Substitutions in a minibinder against an ArpU family regulator

The binder covered a largely helical surface of the target, an ArpU family phage transcriptional regulator from Paenibacillus. This surface was rich in alanine, interspersed with charged and polar side chains, and extended into neighboring loops. All structures and binding outcomes described here were predicted from models of the complex, and none was measured.

Target sequence: MLLEAHVEVKDGDRHRVKQLLKAYPSMKAVVDISVWDHRVDQNAEYAGKCKAIERALEALPYEGKEILTRCFFEQKKDKYIYEFVLKIPKSTYDVYKSRAIHTMSSILKAANLI

Starting binder sequence: SSGLTPEELKAKIASDQRLLAAAQARMAQLRARIARNSGDTEAVKELKIALDAAAGVAVGLSEIIGLLQEDLRQ

Predicted structure:
Amino acid sequence: MLLEAHVEVKDGDRHRVKQLLKAYPSMKAVVDISVWDHRVDQNAEYAGKCKAIERALEALPYEGKEILTRCFFEQKKDKYIYEFVLKIPKSTYDVYKSRAIHTMSSILKAANLI
Amino acid sequence: SSGLTPEELKAKIASDQRLLAAAQARMAQLRARIARNSGDTEAVKELKIALDAAAGVAVGLSEIIGLLQEDLRQ
Repeated sequence: MLLEAHVEVKDGDRHRVKQLLKAYPSMKAVVDISVWDHRVDQNAEYAGKCKAIERALEALPYEGKEILTRCFFEQKKDKYIYEFVLKIPKSTYDVYKSRAIHTMSSILKAANLI
Repeated sequence: SSGLTPEELKAKIASDQRLLAAAQARMAQLRARIARNSGDTEAVKELKIALDAAAGVAVGLSEIIGLLQEDLRQ
């Protein structure tokens, strides 16, 4: 009986992942300053979250990683991404984006980040 | 480092060490789940990715703790 191996992803989990991804550029900036300049504003929690997000993104298919990076880290609009970056139909983009968010939610919830 | 007293540094290190211990405990839980689910290839694949993400938490925490410990020694 192995049906309970997967982490259940709920709508609240997807929201928390989106918020976490939106926060990544700010967290990363704090971490990078701390590591490069050895500043007092050293935030170990941010450093851990950033590493986990980076590793989880590397596990995604190329399109998923690109979508999440462009959408949440670079704040590009969906149309720009599917039309000019990936050059795929909107319907395909919507499926890839939904899968990427679901997979990130599953990974990060299992890792106890959300 | 600059601006923190030795007491503040010790408190921050202790707090971050508790977070590191929690990340290590989560890794142990995920390793146990992987072992329990060894026959479910898709579940193991996802759990291994989650384990790697949790290990990333531990790595990130360890890096900052190391910087704080170095500051305390100065």

The 74-residue binder met the target mainly through two helices. The first reached target residues Gln42, Ala44, Ala110 and Ala5, while the second ran from the target's His6 past Ile107 and Arg55 to Ala47.

The first trial put phenylalanine in place of both Leu4, a loop residue resting on target Val40, and Leu67, which grazed target Val35, His38 and Gln42 from the second helix. Carrying both, the binder was essentially unchanged in predicted binding, and the starting design was retained. Phe4 only brushed target Arg39 and Asp41, as Phe67 did Val35, suggesting that neither ring found much surface to bury.

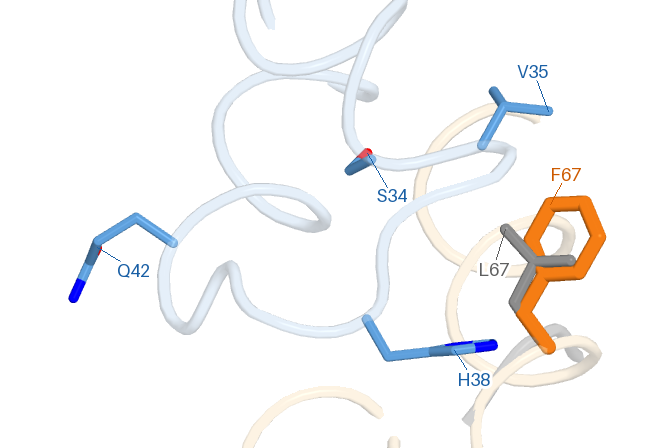
Phenylalanine (orange) in place of binder Leu67 (gray), with target Val35, His38 and Gln42 in blue. Dashes in these pictures mark polar contacts in a single prediction; the text goes by what most predictions agree on, which may be fewer bonds.

The next trial put threonine in place of Glu63, a second-helix residue in marginal contact with target Lys51. Predicted affinity fell far below that of the starting design. No reliable binding arrangement emerged, so contacts offered no explanation, although threonine's branched side chain may have suited the helix poorly.

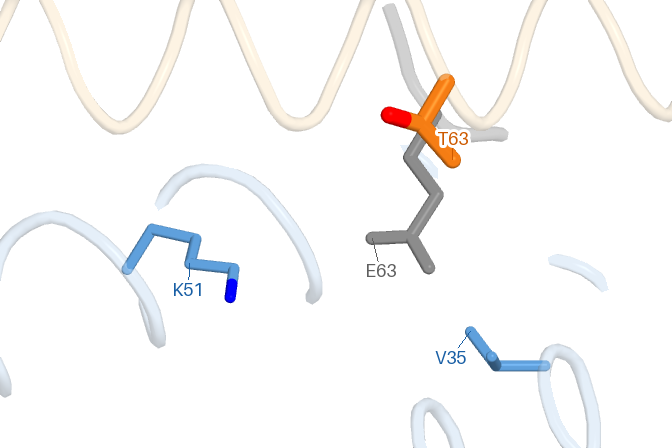
Threonine in place of binder Glu63, overlaid on the earlier pose beside target Val35 and Lys51.

Tyrosine in place of Arg33 in the first helix was paired with glutamate in place of Val59 in the second. Arg33 had hydrogen-bonded to the backbone of target Ala5, and Val59 had scarcely reached target Arg55. With both in place, modeled binding was much stronger, and this became the best design so far. Tyr33 lay against target Glu4, Glu59 formed salt bridges with target Lys51 and Arg55, and binder Glu63 also paired with Lys51. Charge complementarity plausibly helped, but neither substitution was tested alone.

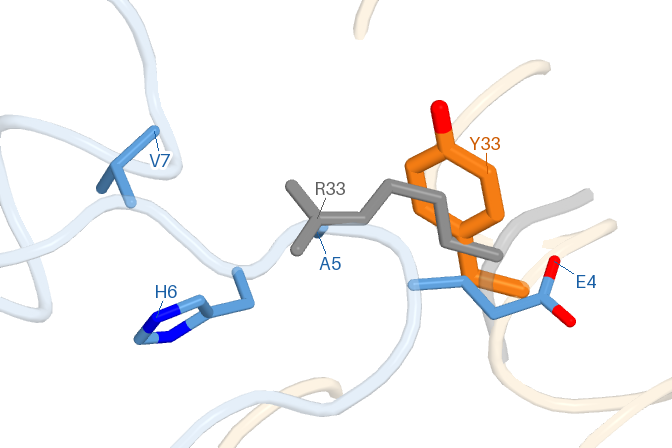
Tyrosine in place of binder Arg33, with target Glu4, Ala5 and His6.

Arginine was then tried in place of Ile64, which sat on the second helix against target Gln42, Asn43, Ala44 and Ala47. This yielded a binder predicted to grip far less firmly than the best design so far. Arg64 made only glancing contacts, and binder Lys12, Asp16 and Leu68 lost interactions with target Gln42 or Ala44, although binder Glu46 gained a hydrogen bond to target Ser106. A compact hydrophobic side chain probably seated this end better than a long, charged one.

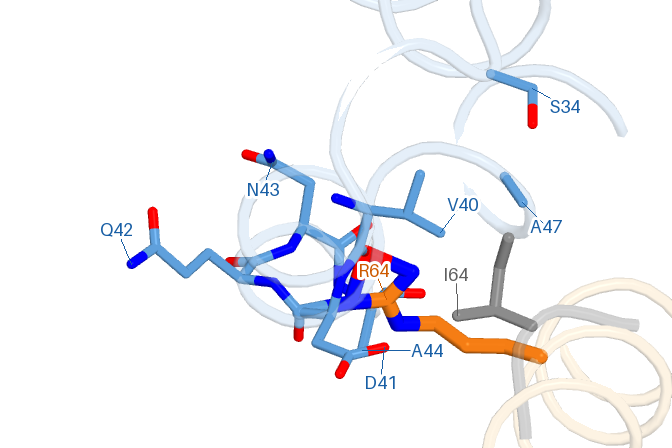
Arginine in place of binder Ile64, with target Gln42, Asn43, Ala44 and Ala47.

Another trial combined leucine in place of Arg26 with leucine in place of Ala53. From the first helix, Arg26 had hydrogen-bonded to the backbone of target Ala110 and touched Asn112; from the second, Ala53 had met target Ala52. When the binder carried both leucines, its computed affinity dropped sharply. It could not be placed with confidence, and either a lost hydrogen bond or crowding might have been responsible.

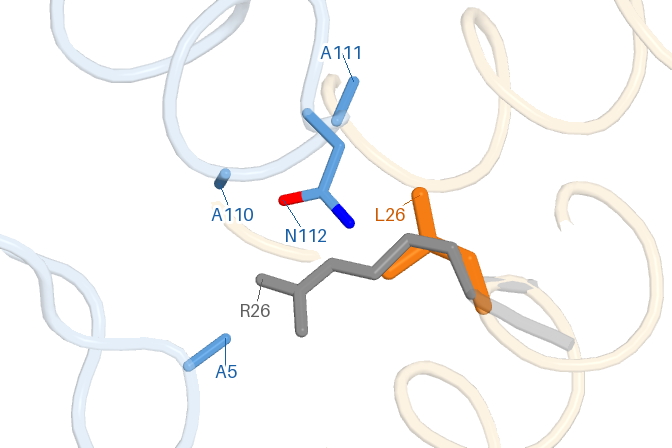
Leucine in place of binder Arg26, overlaid on the earlier pose beside target Ala110, Ala111 and Asn112.

Asparagine went in place of Gly56, where the second helix lightly touched target Gly48, Lys51, Ala52 and Arg55. The swap left a much weaker predicted binder than the best design so far. The model gave no dependable complex, possibly because the helices approached too closely here to admit the added side chain.

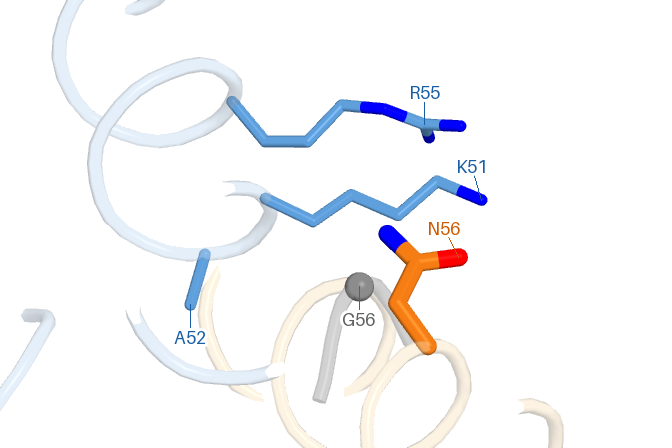
Asparagine in place of binder Gly56, with target Lys51, Ala52 and Arg55.

Methionine in place of Ala53 altered the contact with target Ala52, this time as a single substitution. Carrying it, the binder was severely impaired in predicted binding. Its position on the target was uncertain, as with the earlier variant containing Leu53, consistent with room for only a small side chain.

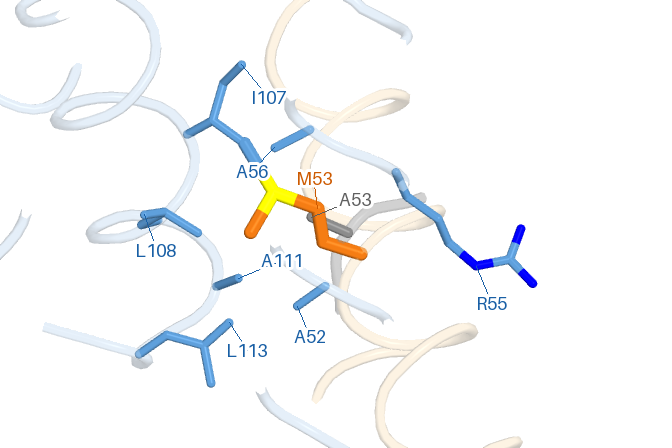
Methionine in place of binder Ala53, with target Ala52, Arg55, Ile107 and Ala111.

Glutamine was next placed at binder position 63, where glutamate now formed a salt bridge with target Lys51. Predicted affinity rose, and the substitution was carried forward. Gln63 only skimmed that lysine, while binder Lys12 gained a salt bridge with target Asp41. The charge may have been dispensable with binder Glu59 nearby, and glutamine suits a helix better than threonine, but the local contacts did not explain the gain.

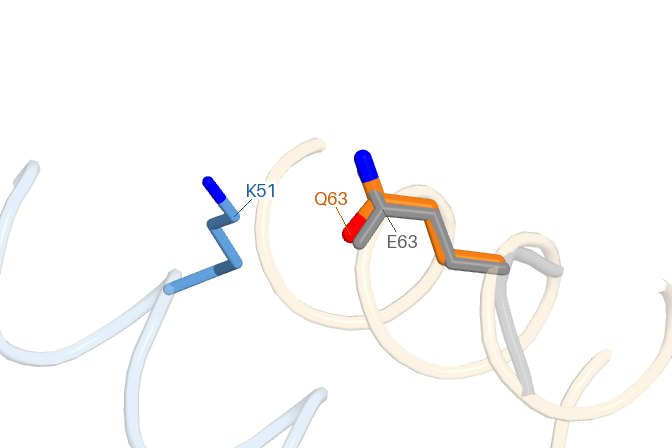
Glutamine in place of binder Glu63, with target Lys51.

Near the end of the second helix, glutamate went in place of Asp71, which had hydrogen-bonded to target His38 and Gln42. Modeled binding was far weaker than for the best design so far. Glu71 held no consistent contact, and binder Leu68 came away from target Gln42. Since the charge was conserved, the extra length probably misplaced the carboxylate.

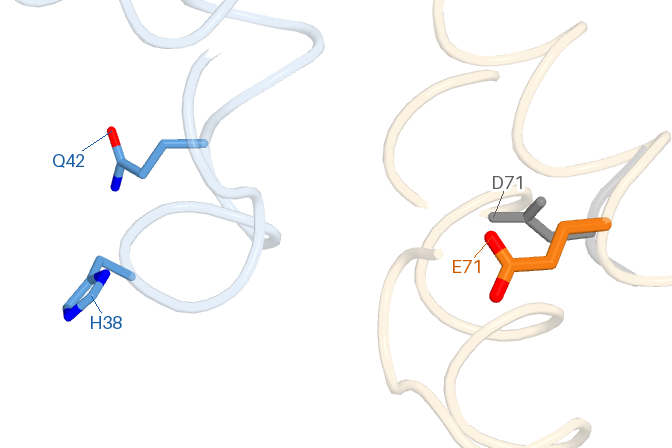
Glutamate in place of binder Asp71, with target His38 and Gln42.

Phenylalanine in place of Tyr33 removed the hydroxyl from a ring then lying against target Glu4 and Ala5. The resulting binder was predicted to hold on about as firmly, and tyrosine was kept. Phe33 made the same contacts, implying that the hydroxyl contributed little.

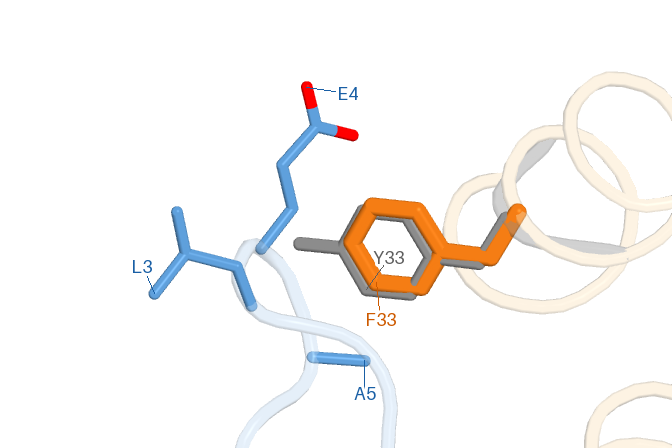
Phenylalanine in place of binder Tyr33, with target Leu3, Glu4 and Ala5.

Histidine was tried in place of Arg26, the partner of the target's Ala110 backbone and Asn112. When the binder carried it, expected affinity fell steeply. No well-defined complex was obtained; histidine, shorter and mostly uncharged, probably could not reproduce arginine's reach to the backbone.

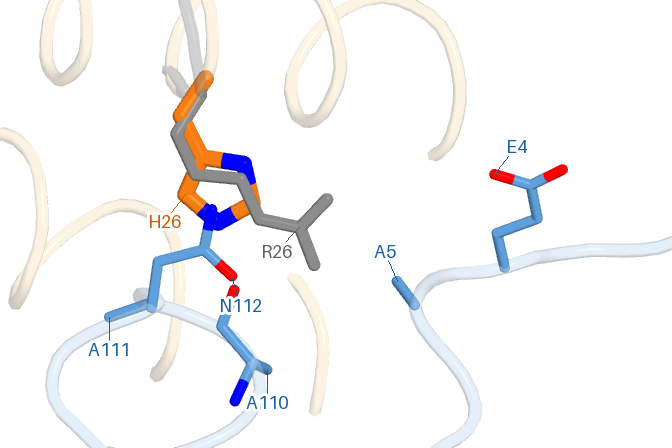
Histidine in place of binder Arg26, overlaid on the earlier pose beside target Ala110, Ala111 and Asn112.

Glutamate in place of the same Arg26 was combined with valine in place of Leu47, a second-helix residue touching target Ala5. Swapping in both left a far weaker predicted binder than the best design so far, without a trustworthy placement. Valine's share was unknown, but every variant lacking Arg26 had fared badly, pointing to a need for arginine there.

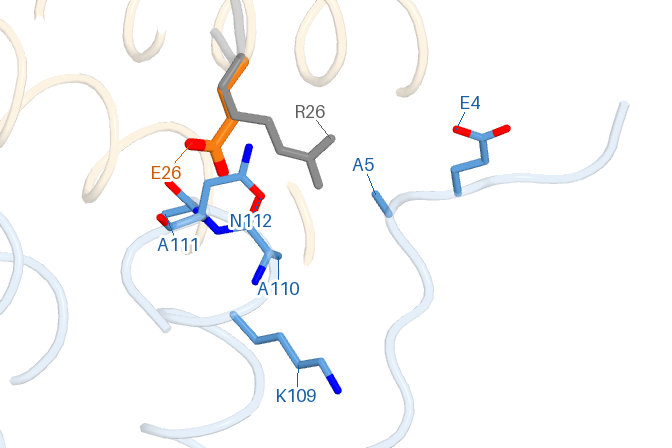
Glutamate in place of binder Arg26, overlaid on the earlier pose beside target Lys109, Ala110 and Asn112.

The following trial put valine in place of Leu67, then in slight contact with target His38 and Gln42. Carrying valine, the binder was impaired in modeled binding. Val67 actually packed more closely against both residues, but binder Lys12 lost its salt bridge to target Asp41. That loss, or valine's lower helix preference than leucine or phenylalanine, may have outweighed the packing.

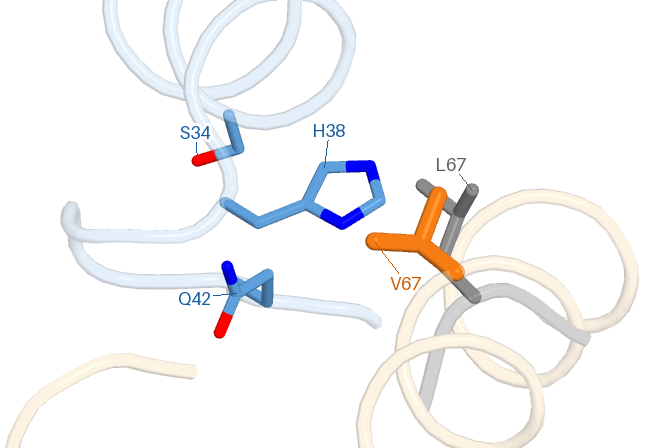
Valine in place of binder Leu67, with target Ser34, His38 and Gln42.

Phenylalanine went in place of Leu61, which rested on target Ala44 from the second helix. Computed affinity fell relative to the best design so far. The ring kept that contact, but binder Tyr33 parted from target Ala5 and binder Asp71 lost its hydrogen bond to target His38, suggesting that the bulk shifted the binder.

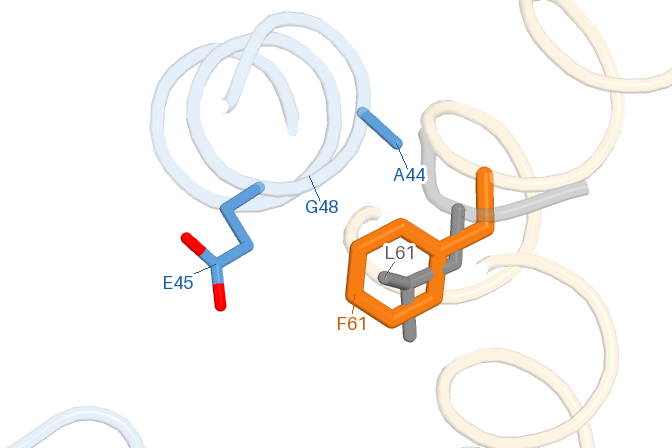
Phenylalanine in place of binder Leu61, with target Ala44, Glu45 and Gly48.

On the first helix, asparagine was put in place of Lys12, which paired with target Asp41 and hydrogen-bonded to the Gln42 backbone. Predicted binding was much weaker than for the best design so far. Asn12 hardly reached Asp41, binder Ile64 and Leu68 lost their packing against target Gln42, and binder Tyr33 left target Ala5. Lysine's length and charge likely secured this target loop.

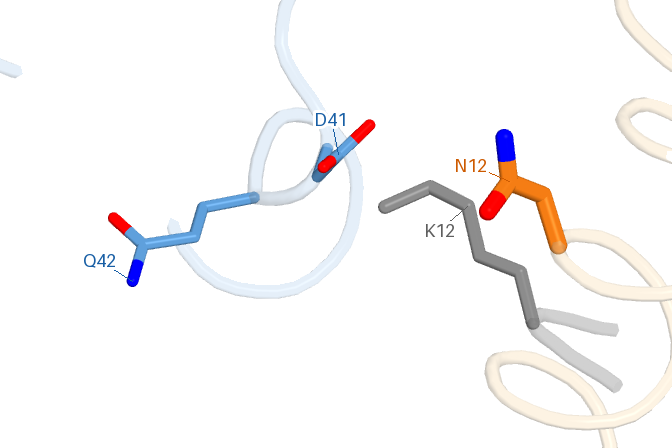
Asparagine in place of binder Lys12, with target Asp41 and Gln42.

Tyrosine was tried in place of Ala50, a second-helix residue in contact with target Ala110. This yielded a binder predicted to grip more firmly than the best design so far, and it was kept. Tyr50 spanned target Ala5, His6, Ser106, Ile107 and Ala110, apparently filling space that alanine had left empty. Elsewhere, binder Leu67 settled against target Val35, while binder Val57 lost its packing against target Gly48.

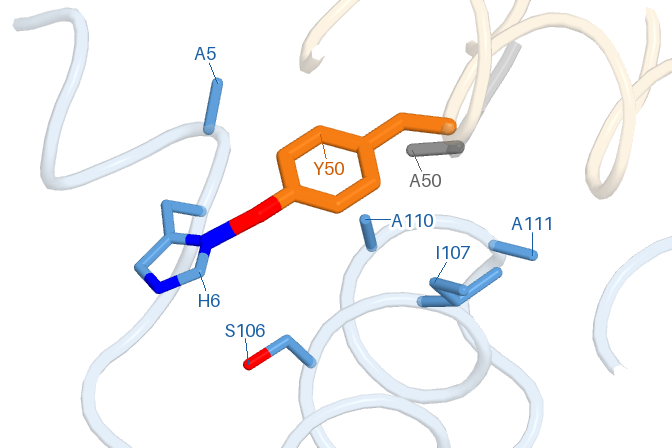
Tyrosine in place of binder Ala50, with target Ala5, His6, Ser106, Ile107 and Ala110.

The best design overall carried Tyr33, Tyr50, Glu59 and Gln63. Its interface was modeled with confidence, and its predicted binding was far stronger than that of the starting design.

Final binder sequence: SSGLTPEELKAKIASDQRLLAAAQARMAQLRAYIARNSGDTEAVKELKIYLDAAAGVAEGLSQIIGLLQEDLRQ

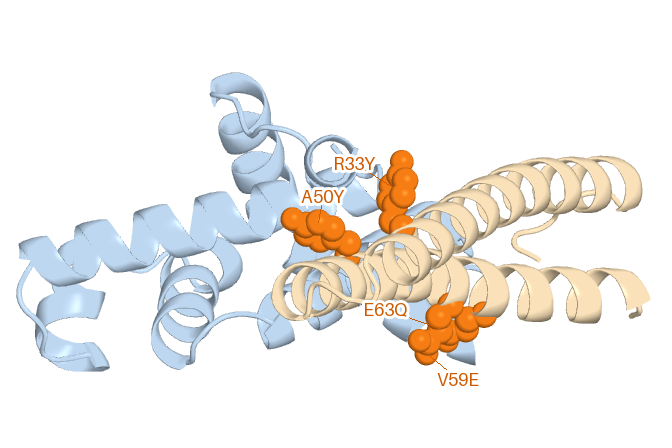
The final complex, with the target pale blue, the binder pale orange and side chains differing from the start as orange spheres.

Overall, the predictions favored polar side chains of suitable reach: binder Lys12 for target Asp41 and Gln42, Arg26 for the target's Ala110 backbone, and Asp71 for target Gln42. Acidic binder residues Asp52 and Glu59 complemented the target's basic patch of Lys51 and Arg55, with neutral glutamine preferred at binder position 63, although Asp52 was never varied and Glu59 was introduced only alongside Tyr33.

For packing, the predictions favored a binder with tyrosine at position 50, isoleucine at 64, leucine at 61, and either tyrosine or phenylalanine at 33. They argued against enlarging Ala53 or Gly56, lengthening Asp71, shortening Lys12 or Arg26, putting arginine at 64, or placing beta-branched residues at 63 or 67.